# Shaping an antibody against a halobacterial PaaB protein

The target was a phenylacetic acid degradation PaaB family protein from Halobacteria. Its site was a mostly helical stretch, joined by a short loop and one strand residue.

Target sequence: MKYEVFARINAGDELINVGNVDAENDRLAKVYAYRTFDEEDWDRLVVVRREHMVEATNVGNMPDTPGDAA

Starting antibody Fv: VH: QVQLQESGPGLVKPSETLSVTCTVSGGSLFELFDELGWIRQPPGKGLEWIGSIDQDGDTEYNPSLKSRVTISVDTSKNQFSLKLSSVTAADTAVYYCARETYFDVGPSISSPTYAISHWGQGTLVTVSS VL: DIQMTQSPSTLSASVGDSVTITCRASQSISSQLAWYQQKPGKAPKLLIYKASYLESGVPSRFSGSGSGTEFTLTISSLQPDDFATYYCQQYYSDAWTFGQGTKLEIK

Predicted starting complex, target first:
Amino acid sequence: MKYEVFARINAGDELINVGNVDAENDRLAKVYAYRTFDEEDWDRLVVVRREHMVEATNVGNMPDTPGDAA
Amino acid sequence: QVQLQESGPGLVKPSETLSVTCTVSGGSLFELFDELGWIRQPPGKGLEWIGSIDQDGDTEYNPSLKSRVTISVDTSKNQFSLKLSSVTAADTAVYYCARETYFDVGPSISSPTYAISHWGQGTLVTVSS
Amino acid sequence: DIQMTQSPSTLSASVGDSVTITCRASQSISSQLAWYQQKPGKAPKLLIYKASYLESGVPSRFSGSGSGTEFTLTISSLQPDDFATYYCQQYYSDAWTFGQGTKLEIK
């Protein structure tokens, strides 16, 4: 199961995506994230199942109007 | 030598809240990735996992009990507690507190796992009208 | 939920025998399985974790094997102290489940 990993160094910083881990479950995902991304003293380190992420890239795109051409 | 000891009233009325506290001695509540949990066993029957709590306060509950269960930690007393609301006779059981220990098998963190390495002695809670 | 089914429910054996208890998962759990021993009036005791690794202090006559959906606990050269109820438990999912138990009785 794929997890995205988010972290910040200081309280008040934005969480940024620092990478991902593969894990069997949430408990192990937290272990793998903690050990993999261990070069900083994180204020927060969280994991999110990739399957819970919802794509929004194109939901608001307008279709081409009739007669528009290359 | 970590030891766990359950305490609480042995008798609870139907529809009320069952409450059990586990006191941890000989060590801290949490080490590394260990979690704390509750398991129950109705008399003469098998084991049922109730839920777990980790060092960040994240909980996981048995889906069949989730709507009625709360697990909490009191670090100042080195204790953690179970509350189960709206009880019936079906909730009569021995309640165990437990340390859910992280194990790392193999070189270089290749195969981490969990198992329940430490159990309290258990306390019987009877739900009776 | 992942269901764990043990067989047999009851097993009779004599001191010195070797026995095998089987645990079957309703879906693959990789090797994320533990075995526990429980004597009457006592809390369970961890025997095996990750299907085949012995907990500290557990006698080497206990062994575990399996992966996926089929797992076994083998006790060789049974001792009087081994007559107890045995449970398997999966921790592959975040919602942990136990098998129903296998009672090992003296013949």

Numbering runs sequentially along each chain, not by an antibody scheme. The site comprised the target's loop residues E24 and N25, helical D26, R27, L28, K30, V31, Y32, Y34 and R35, and strand residue R49. All structures here were modeled, and every effect on binding is a prediction, not a measurement.

Each variant was built on and compared with the incumbent, the best design so far. Substitutions came in groups, so their individual effects can only be inferred.

## Heavy-chain E35→Y and light-chain Q32→Y

Predicted affinity rose with these CDR-H1 and CDR-L1 substitutions, making this variant the incumbent. Heavy-chain Y35 gave up a salt bridge to target R27, but still lay against it and hydrogen-bonded to target K30. Heavy-chain E60 and E100 now paired with R27, while light-chain D94 let go of it. Light-chain Y32 covered target E24 and L28, which glutamine had only grazed, so added packing may have helped.

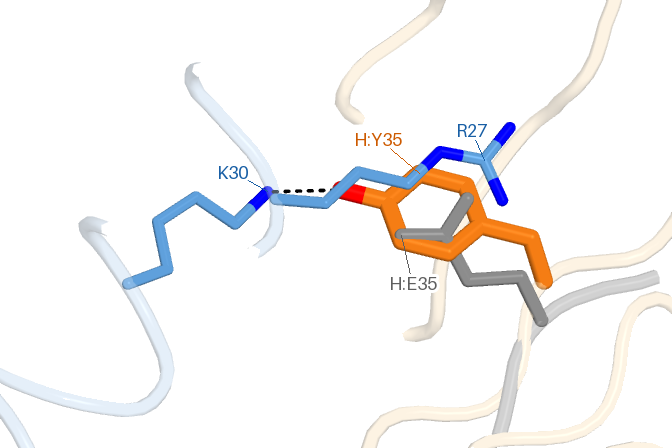
Heavy-chain E35→Y beside target R27 and K30, with the old side chain gray, the new one orange and target residues blue. Throughout, dashed lines are the polar contacts of just the one model drawn; the description keeps to bonds found in a majority of the models.

## Heavy-chain Y35→D and light-chain D94→Y

This pair came out far behind in the prediction. Heavy-chain Y35's ring had rested on target R27, and D94, in CDR-L3, had bonded to target D26's backbone and paired with target R49. The variant could not be placed reliably, so its contacts were unknown.

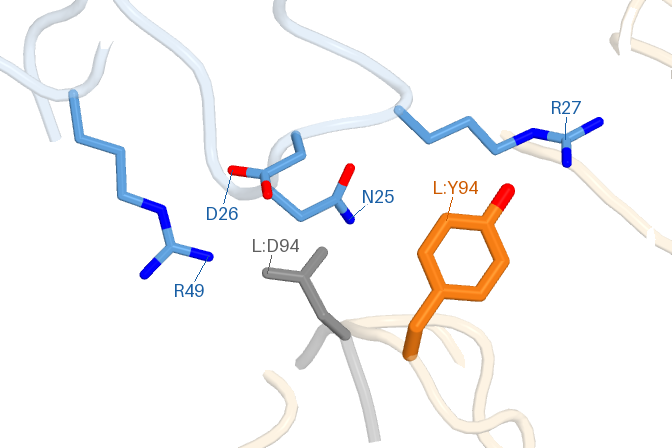
Light-chain D94→Y with target N25, D26, R27 and R49.

## Heavy-chain Y35→W and V105→T, light-chain Y91→S

Predicted affinity was higher, and all three substitutions were carried forward. Heavy-chain W35 lost the hydrogen bond to target K30 but stayed against target R27, where a broad ring plausibly suited arginine's flat charged group. Heavy-chain D56 gained a salt bridge to K30, while heavy-chain D104 lost one to target R35.

Position 105, in CDR-H3, made no lasting contact before or after. In CDR-L3, S91 kept the backbone hydrogen bond to target N25, which needed no ring.

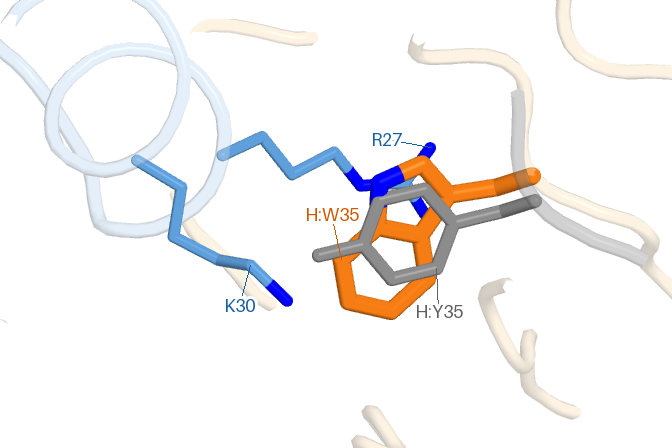
Heavy-chain Y35→W with target R27 and K30.

## Heavy-chain D56→T and Y114→S

This variant was expected to be a weaker binder. In CDR-H2, T56 reduced a salt bridge with target K30 to a hydrogen bond. In CDR-H3, S114 hardly reached target R27, whereas tyrosine had covered both R27 and L28. Either loss could have mattered.

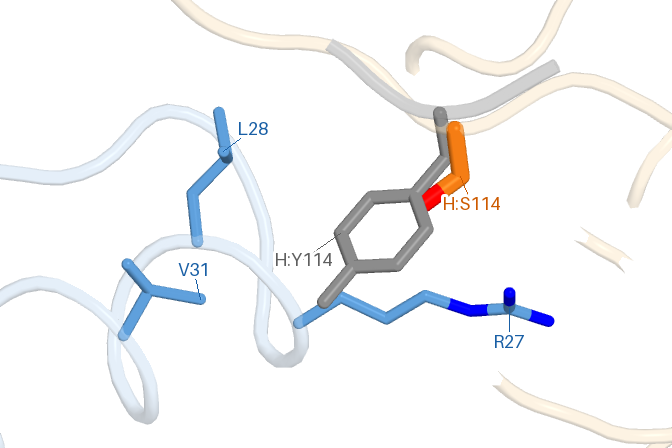
Heavy-chain Y114→S with target R27, L28 and V31.

## Heavy-chain F33→L and S111→Y, light-chain D94→T

Predicted affinity fell. F33, in CDR-H1, had spanned target V31, Y34 and R35, but leucine reached only V31. Light-chain T94, short and uncharged, lost the bonds to target D26 and R49. Position 111, in CDR-H3, stayed out of steady contact and offered no obvious compensation.

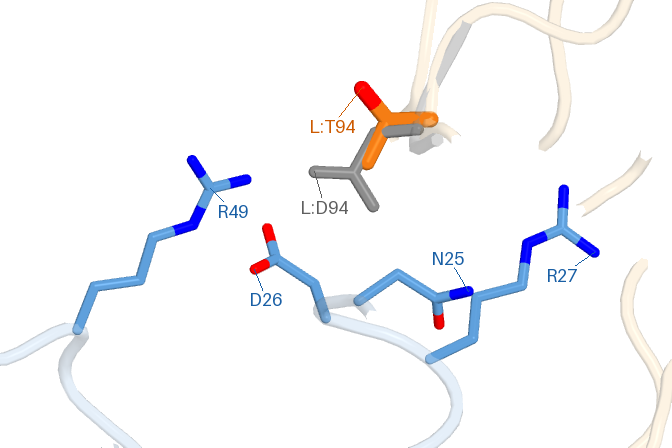
Light-chain D94→T with target N25, D26, R27 and R49.

## Heavy-chain P112→N and light-chain Y92→L

Predicted affinity was essentially unchanged, and the incumbent stayed. In CDR-H3, N112 only brushed target L28 and Y32, where proline had fitted closely. Heavy-chain Y102 and I109 picked up those residues, perhaps compensating. In CDR-L3, L92 preserved tyrosine's packing on target E24 and backbone bond to target N25.

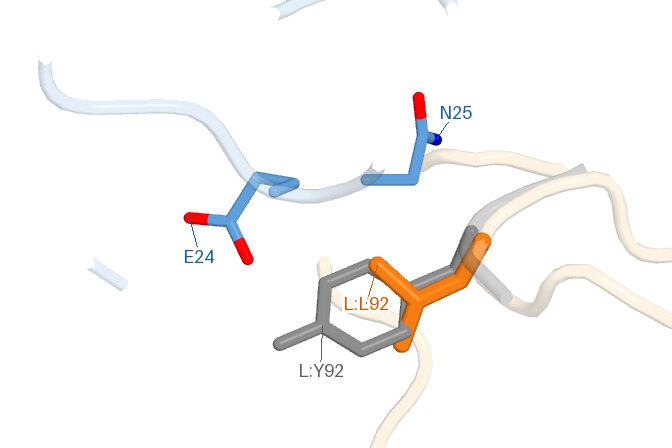
Light-chain Y92→L with target E24 and N25.

## Heavy-chain F33→I and S52→T

Predicted affinity was much lower. Heavy-chain I33 held target V31 and Y34 but not R35. In CDR-H2, T52 lost serine's hydrogen bond to target R27, and heavy-chain E60 lost its salt bridge there too. Threonine's extra methyl group may have disturbed the fit around that arginine.

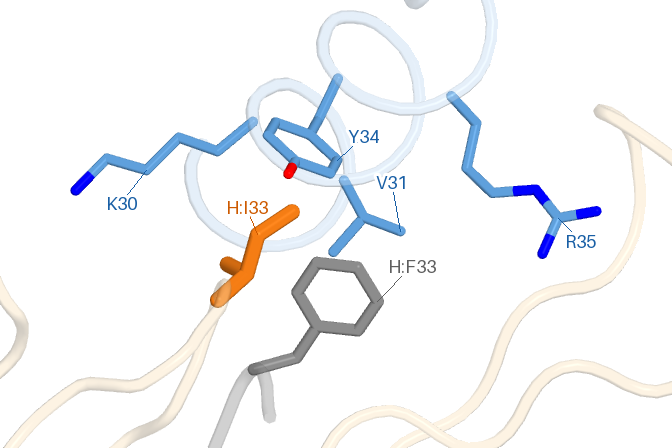
Heavy-chain F33→I with target K30, V31, Y34 and R35.

## Heavy-chain E60→Y, light-chain Y92→P and D94→W

This variant was expected to be a far weaker binder. In CDR-H2, Y60 replaced a like-charge encounter with target D26 by a hydrogen bond, but surrendered the salt bridge to target R27. Light-chain P92 left target E24, W94 found no stable contact, and S91 lost its bond to target N25. Relieving repulsion apparently could not offset these losses.

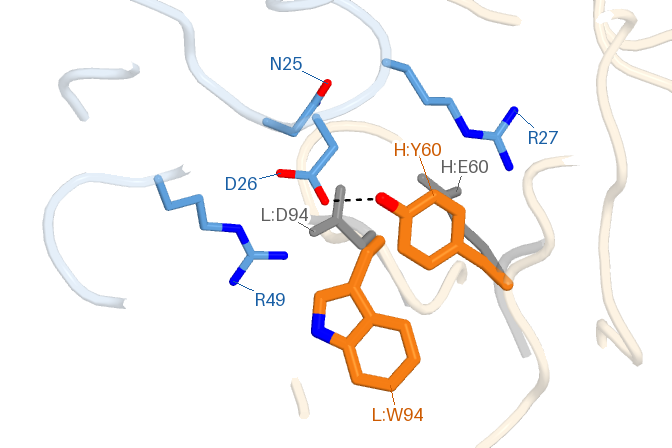
Heavy-chain E60→Y and light-chain D94→W with target N25, D26, R27 and R49.

## Heavy-chain W35→Y and E60→Y, light-chain D94→N

The combination came out behind in the prediction. Heavy-chain Y35 and Y60 both lay against target R27, and light-chain N94 hydrogen-bonded to target D26 and R27. Yet neutralizing positions 60 and 94 removed their salt bridges to R27 and R49, and heavy-chain D56 lost target K30. Those charge pairs seemed worth more than avoiding repulsion from D26.

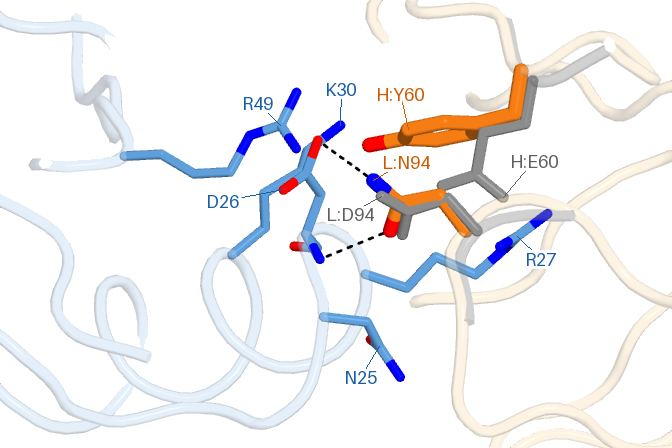
Light-chain D94→N and heavy-chain E60→Y with target N25, D26, R27, K30 and R49.

## Heavy-chain D54→R and light-chain D94→T

Predicted affinity fell sharply. In CDR-H2, R54 put a positive charge beside target K30, where aspartate had formed a salt bridge. Heavy-chain D56 also lost K30, though E60 gained it. Light-chain T94 again gave up the bridge to target R49, probably compounding the repulsion's cost.

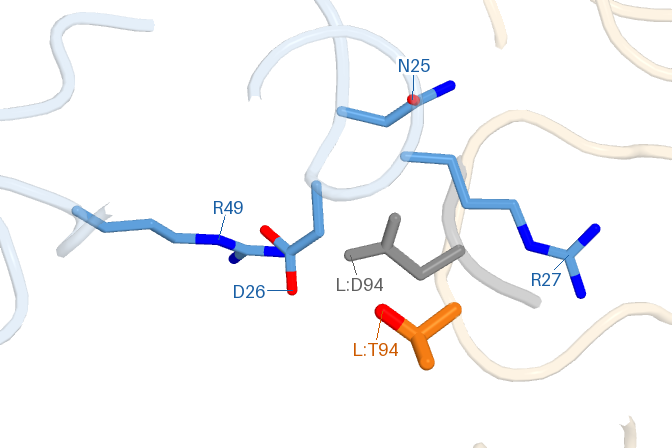
Light-chain D94→T with target N25, D26, R27 and R49.

## Heavy-chain D58→S, S111→N and Y114→E

Predicted affinity was lower. In CDR-H2, S58 kept only a hydrogen bond in place of a salt bridge to target K30, while heavy-chain N111 just grazed target Y32. Heavy-chain E114 gained a salt bridge to target R27 but sacrificed tyrosine's packing on R27 and L28. Another acid may have added little around an arginine that already had two.

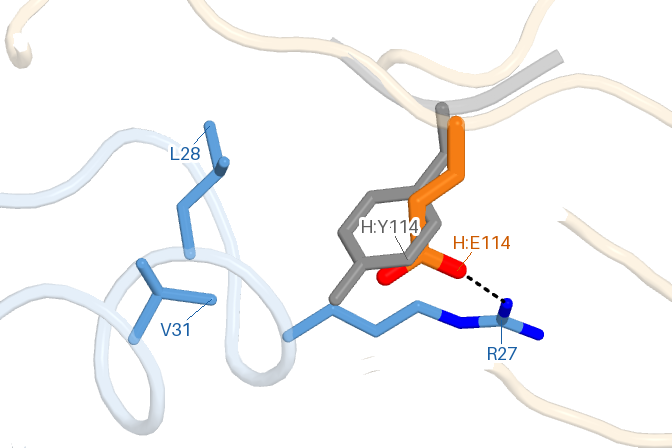
Heavy-chain Y114→E with target R27, L28 and V31.

## Heavy-chain F33→M, W35→E and P112→Q

These substitutions came out well behind in the prediction. Heavy-chain M33 retained phenylalanine's three partners, and Q112 traded packing on target L28 and Y32 for a hydrogen bond to target R35. Heavy-chain E35 paired with target R27 and K30, but heavy-chain D56, E60 and E100 lost their salt bridges. The added acid seemed to displace existing partners.

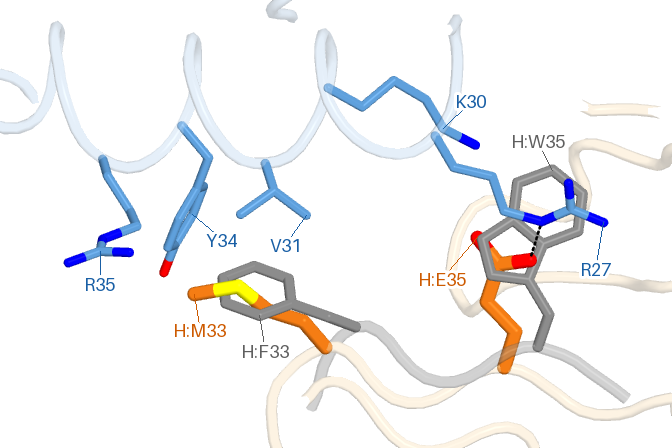
Heavy-chain F33→M and W35→E with target R27, K30, V31, Y34 and R35.

## Heavy-chain S52→T and E60→L, light-chain D94→T

A much weaker binder was expected from this set. Heavy-chain T52 and L60 both lost hold of target R27, removing a hydrogen bond and a salt bridge. Light-chain T94 lost target D26 and R49 and only skimmed R27. Stripping polar partners from both arginines was the likely cost.

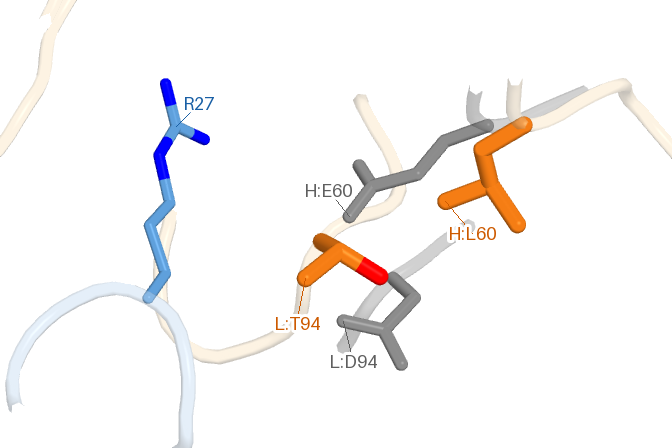
Light-chain D94→T and heavy-chain E60→L with target R27, the old binder laid onto the new pose.

## Heavy-chain F33→T, D54→Q and P112→W

Predicted affinity fell steeply. Heavy-chain T33 kept only target V31, and Q54 replaced the salt bridge to target K30 with a hydrogen bond. Bulky W112 settled on target V31 and R35 instead of L28 and Y32, apparently not making up for the missing phenylalanine. Heavy-chain E60 also lost target R27.

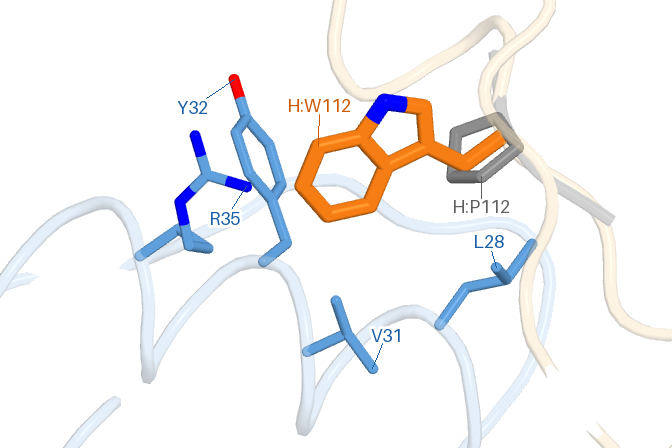
Heavy-chain P112→W with target L28, V31, Y32 and R35.

## Heavy-chain Y114→H and light-chain Y32→H

This variant came out about level in the prediction and was not kept. Heavy-chain H114 still lay against target R27, and light-chain H32 still hydrogen-bonded to target E24. Both lost packing on target L28, while heavy-chain D104 regained its bridge to target R35. Smaller polar rings appeared adequate.

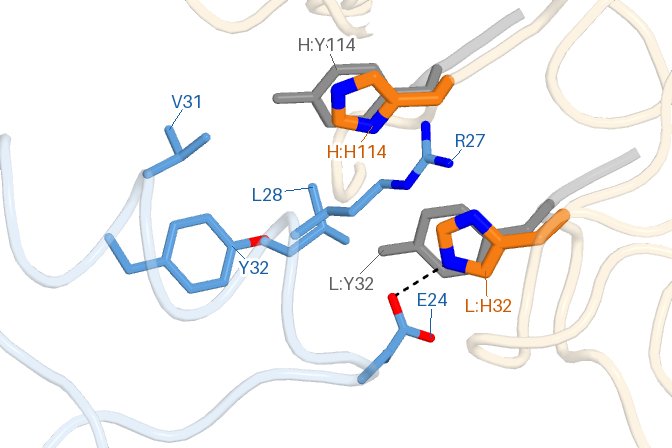
Light-chain Y32→H and heavy-chain Y114→H with target E24, R27, L28, V31 and Y32.

## Heavy-chain F33→H, S52→N and D54→K

Predicted affinity was far lower. The substitutions altered the ring against target V31, Y34 and R35, replaced the hydroxyl bonded to target R27, and reversed a charge facing target K30. No trustworthy binding arrangement emerged, so contacts could not explain the result.

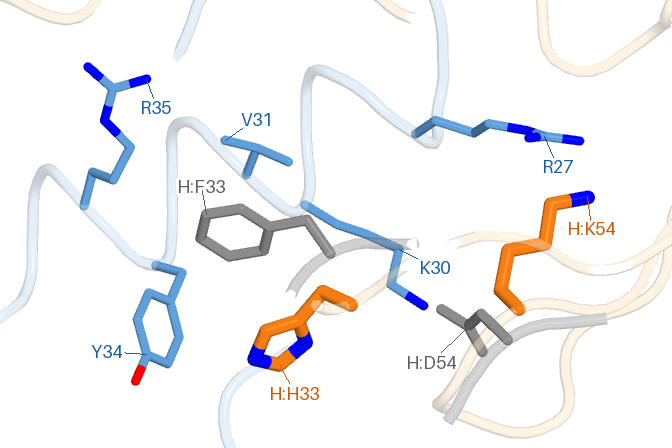
Heavy-chain F33→H and D54→K with target R27, K30, V31, Y34 and R35, the variant laid onto the earlier design's pose.

## The best design

The third variant remained the best, with a confidently modeled interface and far higher predicted affinity than the start. It carried heavy-chain E35→W and V105→T, and light-chain Q32→Y and Y91→S.

Final sequence: VH: QVQLQESGPGLVKPSETLSVTCTVSGGSLFELFDWLGWIRQPPGKGLEWIGSIDQDGDTEYNPSLKSRVTISVDTSKNQFSLKLSSVTAADTAVYYCARETYFDTGPSISSPTYAISHWGQGTLVTVSS VL: DIQMTQSPSTLSASVGDSVTITCRASQSISSYLAWYQQKPGKAPKLLIYKASYLESGVPSRFSGSGSGTEFTLTISSLQPDDFATYYCQQSYSDAWTFGQGTKLEIK

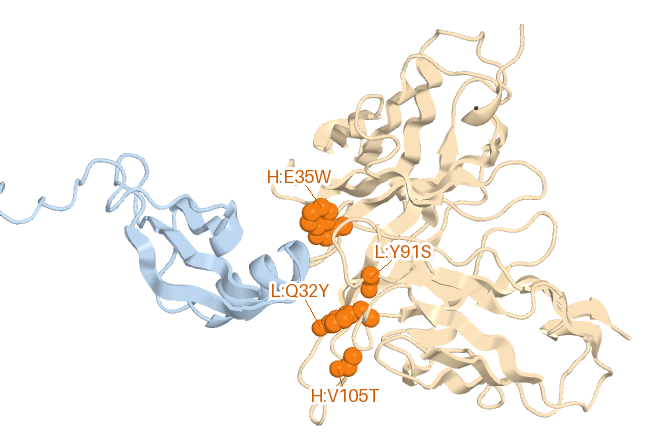
The whole final complex, target pale blue and binder pale orange, with side chains differing from the start as orange spheres.

## What this target wants

The predictions favored surrounding target R27 with both rings and polar partners: heavy-chain W35 and Y114 and light-chain W96 for packing, heavy-chain E60 and E100 for charge, and small S52 for a hydrogen bond. Target K30 suited the heavy-chain aspartates at 54, 56 and 58. Light-chain D94 paired with target R49, and every variant replacing it fell behind, despite its closeness to target D26.

Along the helix, the models favored heavy-chain F33 across target V31, Y34 and R35, supported by heavy-chain Y102. Heavy-chain P112 and light-chain Y32 covered target L28. Some latitude appeared in the pairs tested: histidines at heavy-chain 114 and light-chain 32, or asparagine at heavy-chain 112 with leucine at light-chain 92.

Although no substitution was tested alone, the predictions argued against positive charge at heavy-chain 54, acids at heavy-chain 35, enlarging heavy-chain S52, replacing heavy-chain F33, and neutralizing the acids that paired with the target's arginines and lysine.